Q: The target is an outer surface protein from Bacilli, possibly a single domain of it: MLGFSVYLNQPIDDLIANNCLHMQQSGFTEVFTSMHIPEDDVTLYLKRVQALGQICRENHLDLMIDIESDSLEHIGLSLDNPQAIKAFGITGLRIDFGISNQQIAGLSQHLKIALNASTLSESDLVALKTANANFQNMEAWHNYYPRNETGLARDWFIRTNQWLKESGFTTQAFIPGDGQLRGPIKSGLPTLEEHRGQHPLACALDLLALSVDKVFIGDPQLRPATLMQFSDYFQTQTMTLHCVRETNQLPDYLFTTQFHNRRDVARDVIRLEEGRPLCKSTVVPLACATRPIGSLTIDNLDYGRYMGELQITKTNLPGNPQVNVLGKIIDSELPLLPFILAGQAIQLKEQL

The starting design is a 92-residue minibinder: PSIDDFDFDKFDLDSGDLDEIKIEIMREFIKLFGPDFVDSFDDVAKEEDDPYIAFMAWYHKNKSNFSDEQKEDFRKFANRYHNFMIDHEENR

How does it sit?

A: All structures and outcomes here come from computation, not experiment. On binder helix 3, Tyr52, Ile53 and Met56 gather around target Leu46, while His60 rests against target Val42 and His74. On helix 4, His82 and Ile86 cover a patch including target Ala84 and Ala87, and Asn79 and Asn83 hydrogen-bond to target Asn81. Binder Glu48 and Lys63 form salt bridges with target Lys47 and Glu39, respectively.

Q: What is the expected binding outcome of I53L/I86Y relative to this parent sequence?

A: Likely impaired. In the parent, Ile53 lies against target Leu46, Lys47 and Gln50, and Ile86 against target Gln83 and Ala87. The variant has no reliable placement, so its contacts are unknown. Leucine's shifted branch or tyrosine's bulk could spoil the fit.

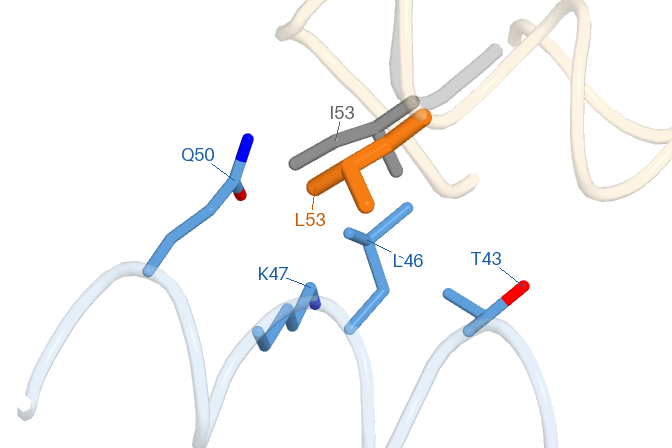
I53L near target Thr43, Leu46, Lys47 and Gln50, with the old side chain gray, the new one orange and target residues blue. In every panel, a dashed line is a polar contact in that particular model; the description keeps to bonds found in a majority of the models.

Q: Is it correct to say that Y52R/A78L/I86M outperforms the parent sequence?

A: No, it is predicted to underperform, with an uncertain pose. Tyr52 covers target Leu46 and hydrogen-bonds to the target's Ile75 backbone, so arginine would bring charge to a greasy spot. But Ala78, by target Gly76, also grows, and position 86 becomes more flexible, leaving the cause open.

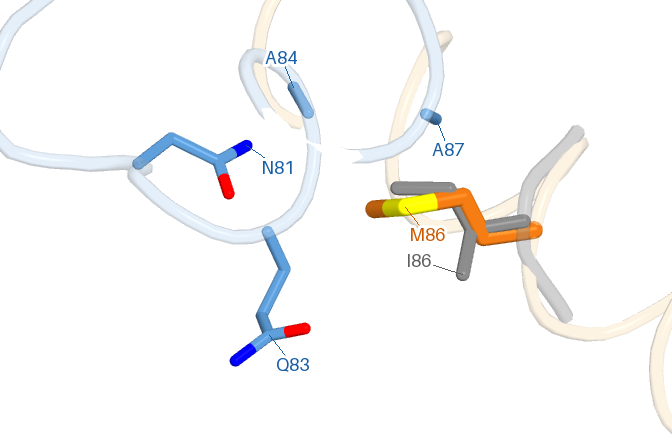
I86M near target Asn81, Gln83, Ala84 and Ala87.

Q: H82F would impair recognition of the target. True?

A: True, predicted recognition falls sharply, and no dependable pose emerges. His82 hydrogen-bonds to the backbone of target Gly76 and nestles against target Leu77, Ala84 and Phe88. Phenylalanine cannot make that bond, and its larger ring may crowd the site.

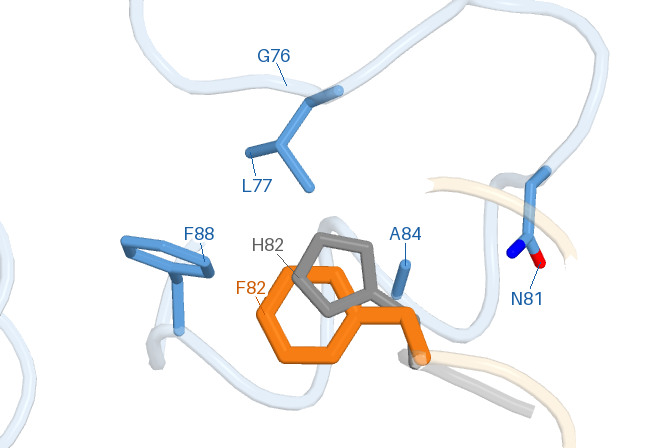
H82F among target Gly76, Leu77, Asn81, Ala84 and Phe88.

Q: Does Y52R/I53L/N79L strengthen or weaken the complex?

A: It weakens the modelled complex greatly, leaving the pose unresolved. Two binder residues covering target Leu46 change, and leucine at 79 cannot keep the side-chain hydrogen bond to target Asn81. Any of these could contribute.

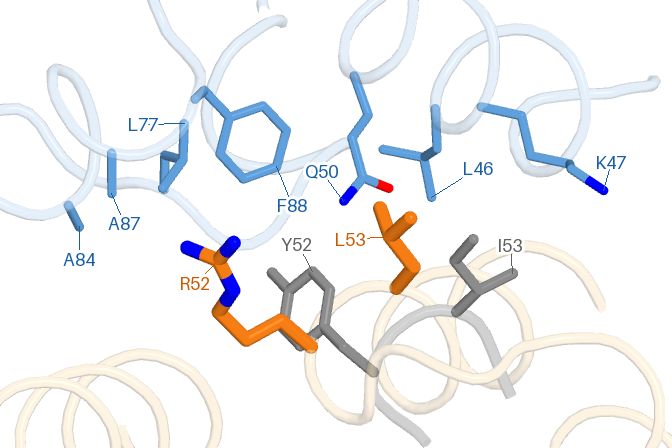
Y52R and I53L with target Leu46, Lys47, Gln50 and Phe88.

Q: Would D50L/M56F make the binder better?

A: Probably not; it looks far worse and cannot be placed with confidence. Asp50, in a binder loop, only grazes target Gln50. Met56 fits against target Leu46, Ile75 and Gly76, where a rigid ring might not follow the surface as methionine can, though the loop edit may matter too.

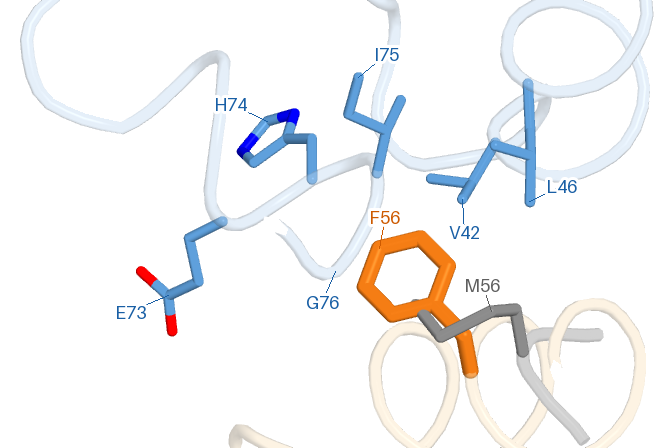
M56F near target Leu46, His74, Ile75 and Gly76.

Q: How is E48D/M56L/A57L expected to compare?

A: Binding is likely impaired, and the pose is doubtful. Aspartate shortens the binder's reach toward target Lys47, leucine puts a branch in Met56's niche, and Ala57, which just brushes target Thr43, gains bulk. Their effects cannot be separated.

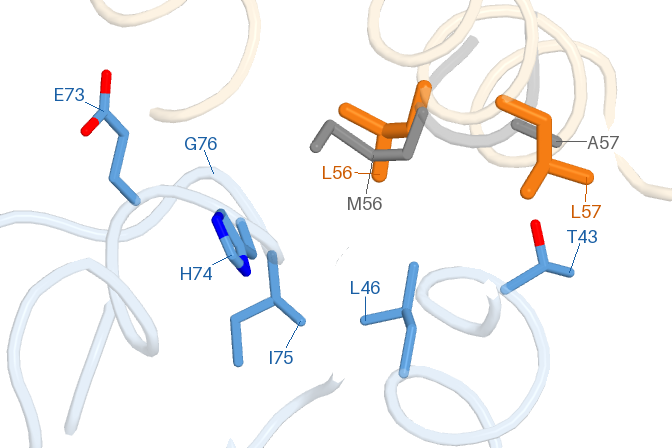
M56L and A57L, laid onto the parent's pose, near target Thr43, Leu46, Ile75 and Gly76.

Q: Does I23T outperform the parent sequence?

A: Yes, by a large predicted margin, and it becomes the parent sequence. Position 23, in helix 1, has no lasting target contact as isoleucine or threonine. Elsewhere, binder Ile53 gains target Thr43, while binder His82 loses target Phe88. The smaller, more polar residue may change how the binder's helices settle, but the contacts do not explain the gain.

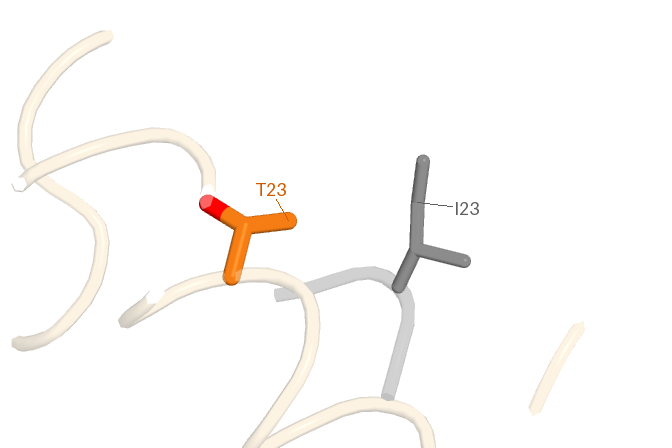
I23T, with the old binder laid onto the new pose and no target residue close enough to draw.

Q: Is it true that Y52H/I86T would impair recognition?

A: Yes, severely in the prediction, which finds no trustworthy pose. In this parent, Tyr52 touches target Phe88 as well as Leu46 and still bonds to the target's Ile75 backbone. Histidine is shorter, and threonine offers target Ala87 less nonpolar surface than Ile86, so both edits may thin the packing.

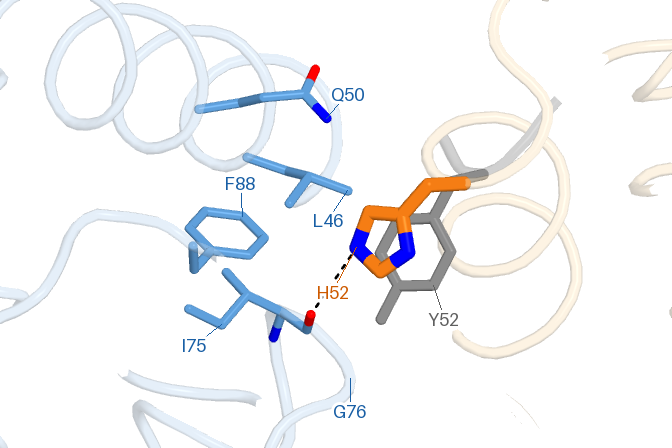
Y52H near target Leu46, Gln50, Ile75, Gly76 and Phe88.

Q: Does Y52Q/M56R strengthen or weaken the complex?

A: It is predicted to weaken it greatly, with no settled placement. Both original side chains cover target Leu46. Replacing them with an amide and a charged group plausibly leaves that hydrophobic patch without a suitable partner.

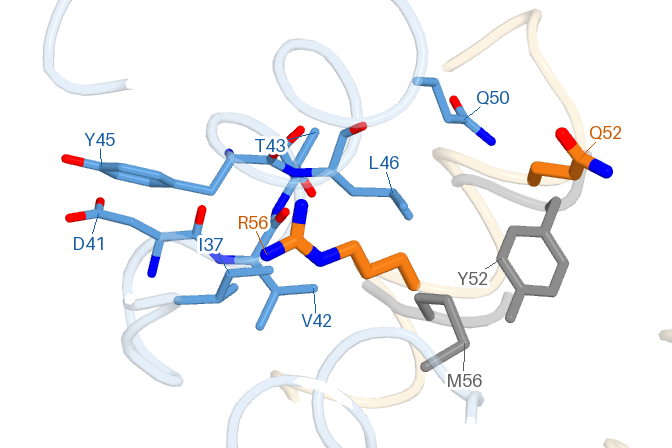
Y52Q and M56R, laid onto the parent's pose, near target Val42, Thr43, Tyr45 and Leu46.

Q: Would H82L make the binder better?

A: Probably not; it looks unchanged and is not kept. Leucine retains target Ala84 but loses target Leu77 and the bond to Gly76, while binder Ile86 picks up Ala84. The bond therefore seems dispensable here. Phenylalanine's trouble may have been its size or shape, although it was tried before I23T.

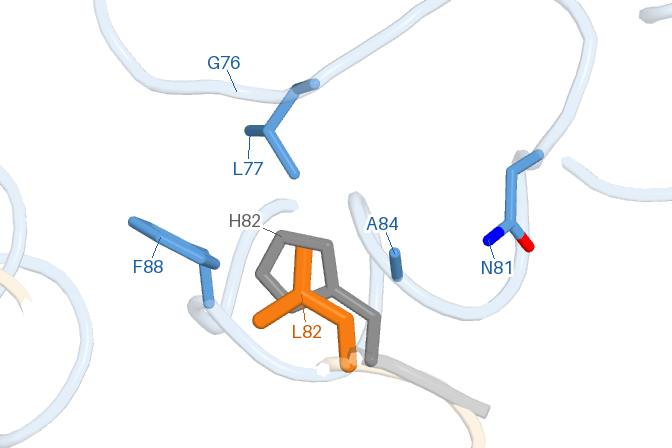
H82L among target Gly76, Leu77, Asn81, Ala84 and Phe88.

Q: What is the expected outcome of A57V/N83K/I86L?

A: Likely much impaired binding, without a credible pose. Lysine replaces Asn83, a hydrogen-bond partner of target Asn81. Valine adds bulk beside target Thr43, and leucine reshapes the side chain facing target Gln83 and Ala87. No single edit can be blamed.

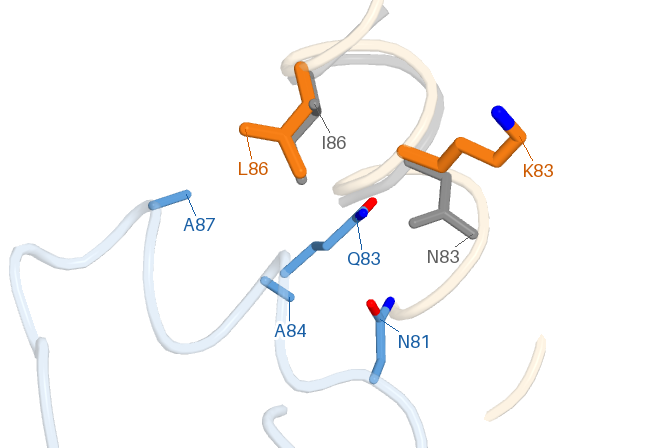
N83K and I86L near target Asn81, Gln83, Ala84 and Ala87.

Q: Is it correct that K63R outperforms the parent sequence?

A: No, predicted performance is on par, so Lys63 stays. Arginine keeps the salt bridge to target Glu39 and adds one to target Glu73. Exposed charge pairs often yield little, because water already solvates them well, which may apply here.

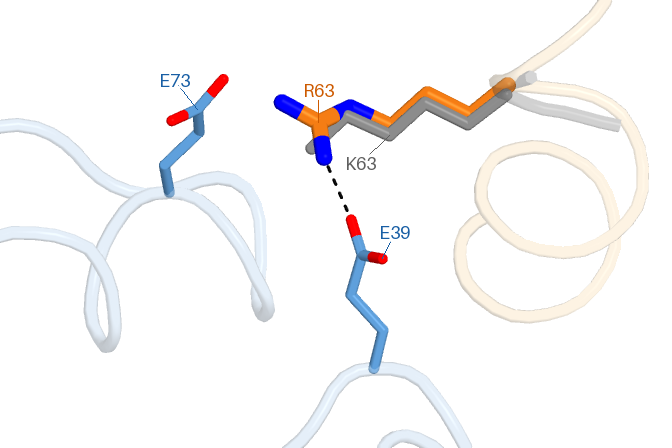
K63R with target Glu39 and Glu73.

Q: I53F/R75E would impair recognition. True?

A: True, the predicted loss is large and the pose unclear. Phenylalanine may be too big for Ile53's place against target Thr43, Leu46 and Lys47. Binder Arg75 has no persistent target contact, but reversing its charge could disturb helix 4.

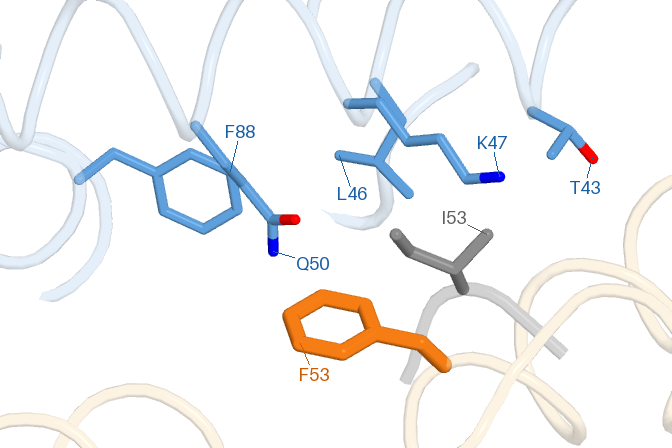
I53F, laid onto the parent's pose, near target Thr43, Leu46, Lys47, Gln50 and Phe88.

Q: Does Y52I/I53L/H60T strengthen or weaken the complex?

A: It weakens it greatly in the model, and the binder's position becomes uncertain. Position 52 loses its ring and hydroxyl, and position 53 changes shape. Threonine is probably too short to replace His60, which touches target Val42 and bonds to the target's His74 backbone. These changes to helix 3 cannot be weighed individually.

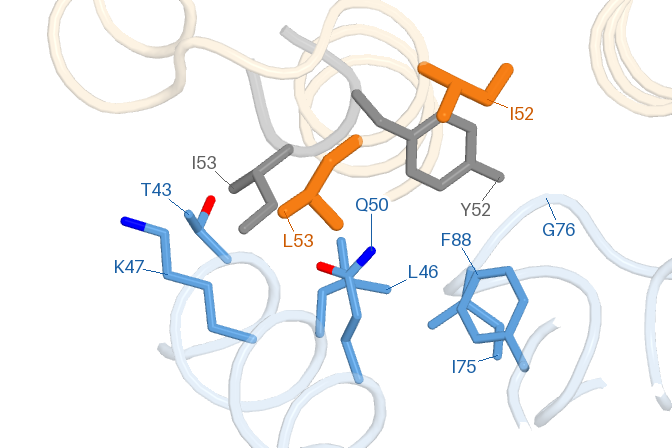
Y52I and I53L near target Thr43, Leu46, Lys47, Ile75 and Phe88.

Q: Would I53V/F55L make the binder better?

A: Probably, yes; predicted binding improves, and both edits enter the parent sequence. Val53 keeps target Thr43, Leu46 and Lys47 with a smaller side chain that, like isoleucine, branches next to the backbone. Neither residue at 55 steadily touches the target. A closer fit or altered internal packing is possible, but the unchanged contacts cannot say which edit helps.

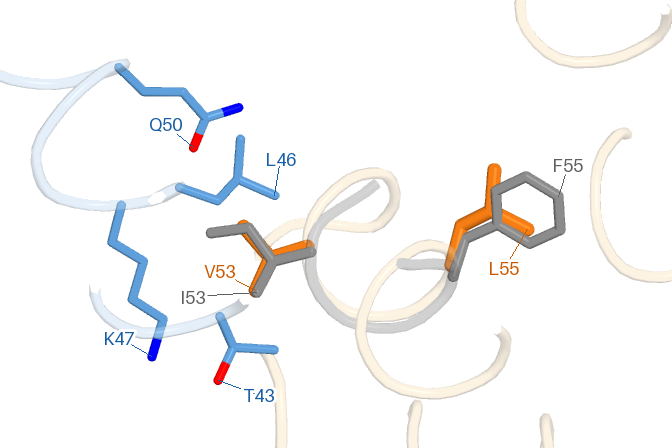
I53V and F55L, with target Thr43, Leu46, Lys47 and Gln50.

Q: What is expected of G34I/A78L/E89A relative to the parent sequence?

A: Binding is likely improved, and all three are carried forward. Ala78 by now only skims target Gly76, whereas Leu78 sits against it, plausibly using the room left by glycine's missing side chain. Binder loop position 34 and helix 4 position 89 make no stable target contact before or after, but could act indirectly. A78L also appeared in a poorer variant with Y52R/I86M, so its own contribution is unproven.

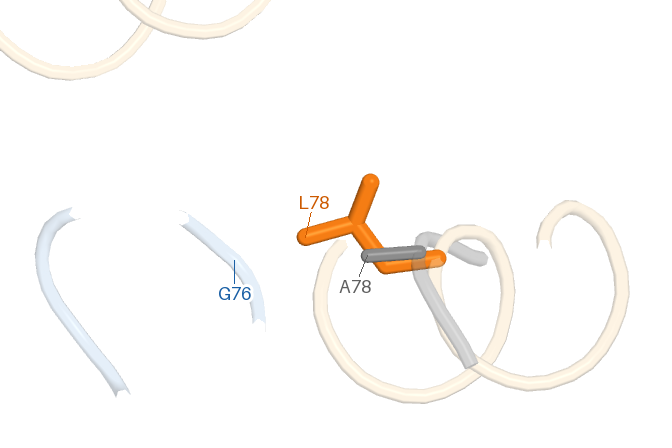
A78L beside target Gly76.

Q: Which design is best overall?

A: The one carrying I23T/G34I/I53V/F55L/A78L/E89A, with a confidently modelled interface and predicted binding far better than the start: PSIDDFDFDKFDLDSGDLDEIKTEIMREFIKLFIPDFVDSFDDVAKEEDDPYVALMAWYHKNKSNFSDEQKEDFRKFLNRYHNFMIDHAENR

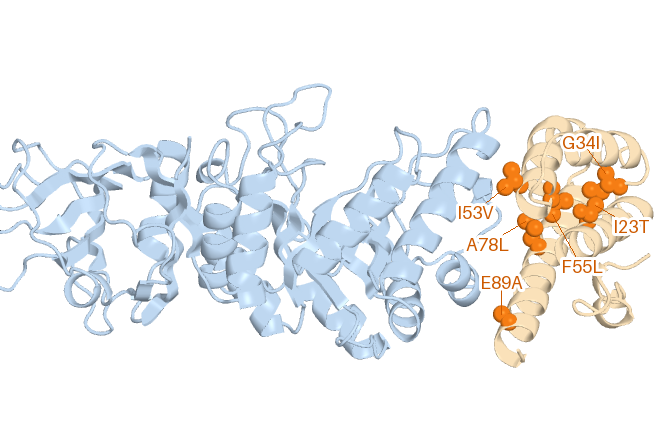
The final complex, with the target pale blue, the binder pale orange and side chains that differ from the start as orange spheres.

Q: What does this target want from a binder?

A: The predictions favor hydrophobic cover for target Leu46: tyrosine at binder position 52, a compact branched residue at 53 and flexible methionine at 56. Tyr52 and His60 also hydrogen-bond to the target's backbone. On helix 4, the best design has leucine at 78 against target Gly76, asparagines at 79 and 83 for target Asn81, and isoleucine at 86 against target Gln83 and Ala87. Position 82 accepts histidine or leucine. Glu48 and either lysine or arginine at 63 complement the target's charges, with no evident reward for an extra salt bridge.

The predictions disfavor phenylalanine at 82. They also argue against replacing Tyr52, Met56 or Ile86, or putting leucine or phenylalanine at 53, though those edits came only in combinations. Positions away from the interface deserve attention too, since Thr23 brings a large predicted gain with no steady target contact.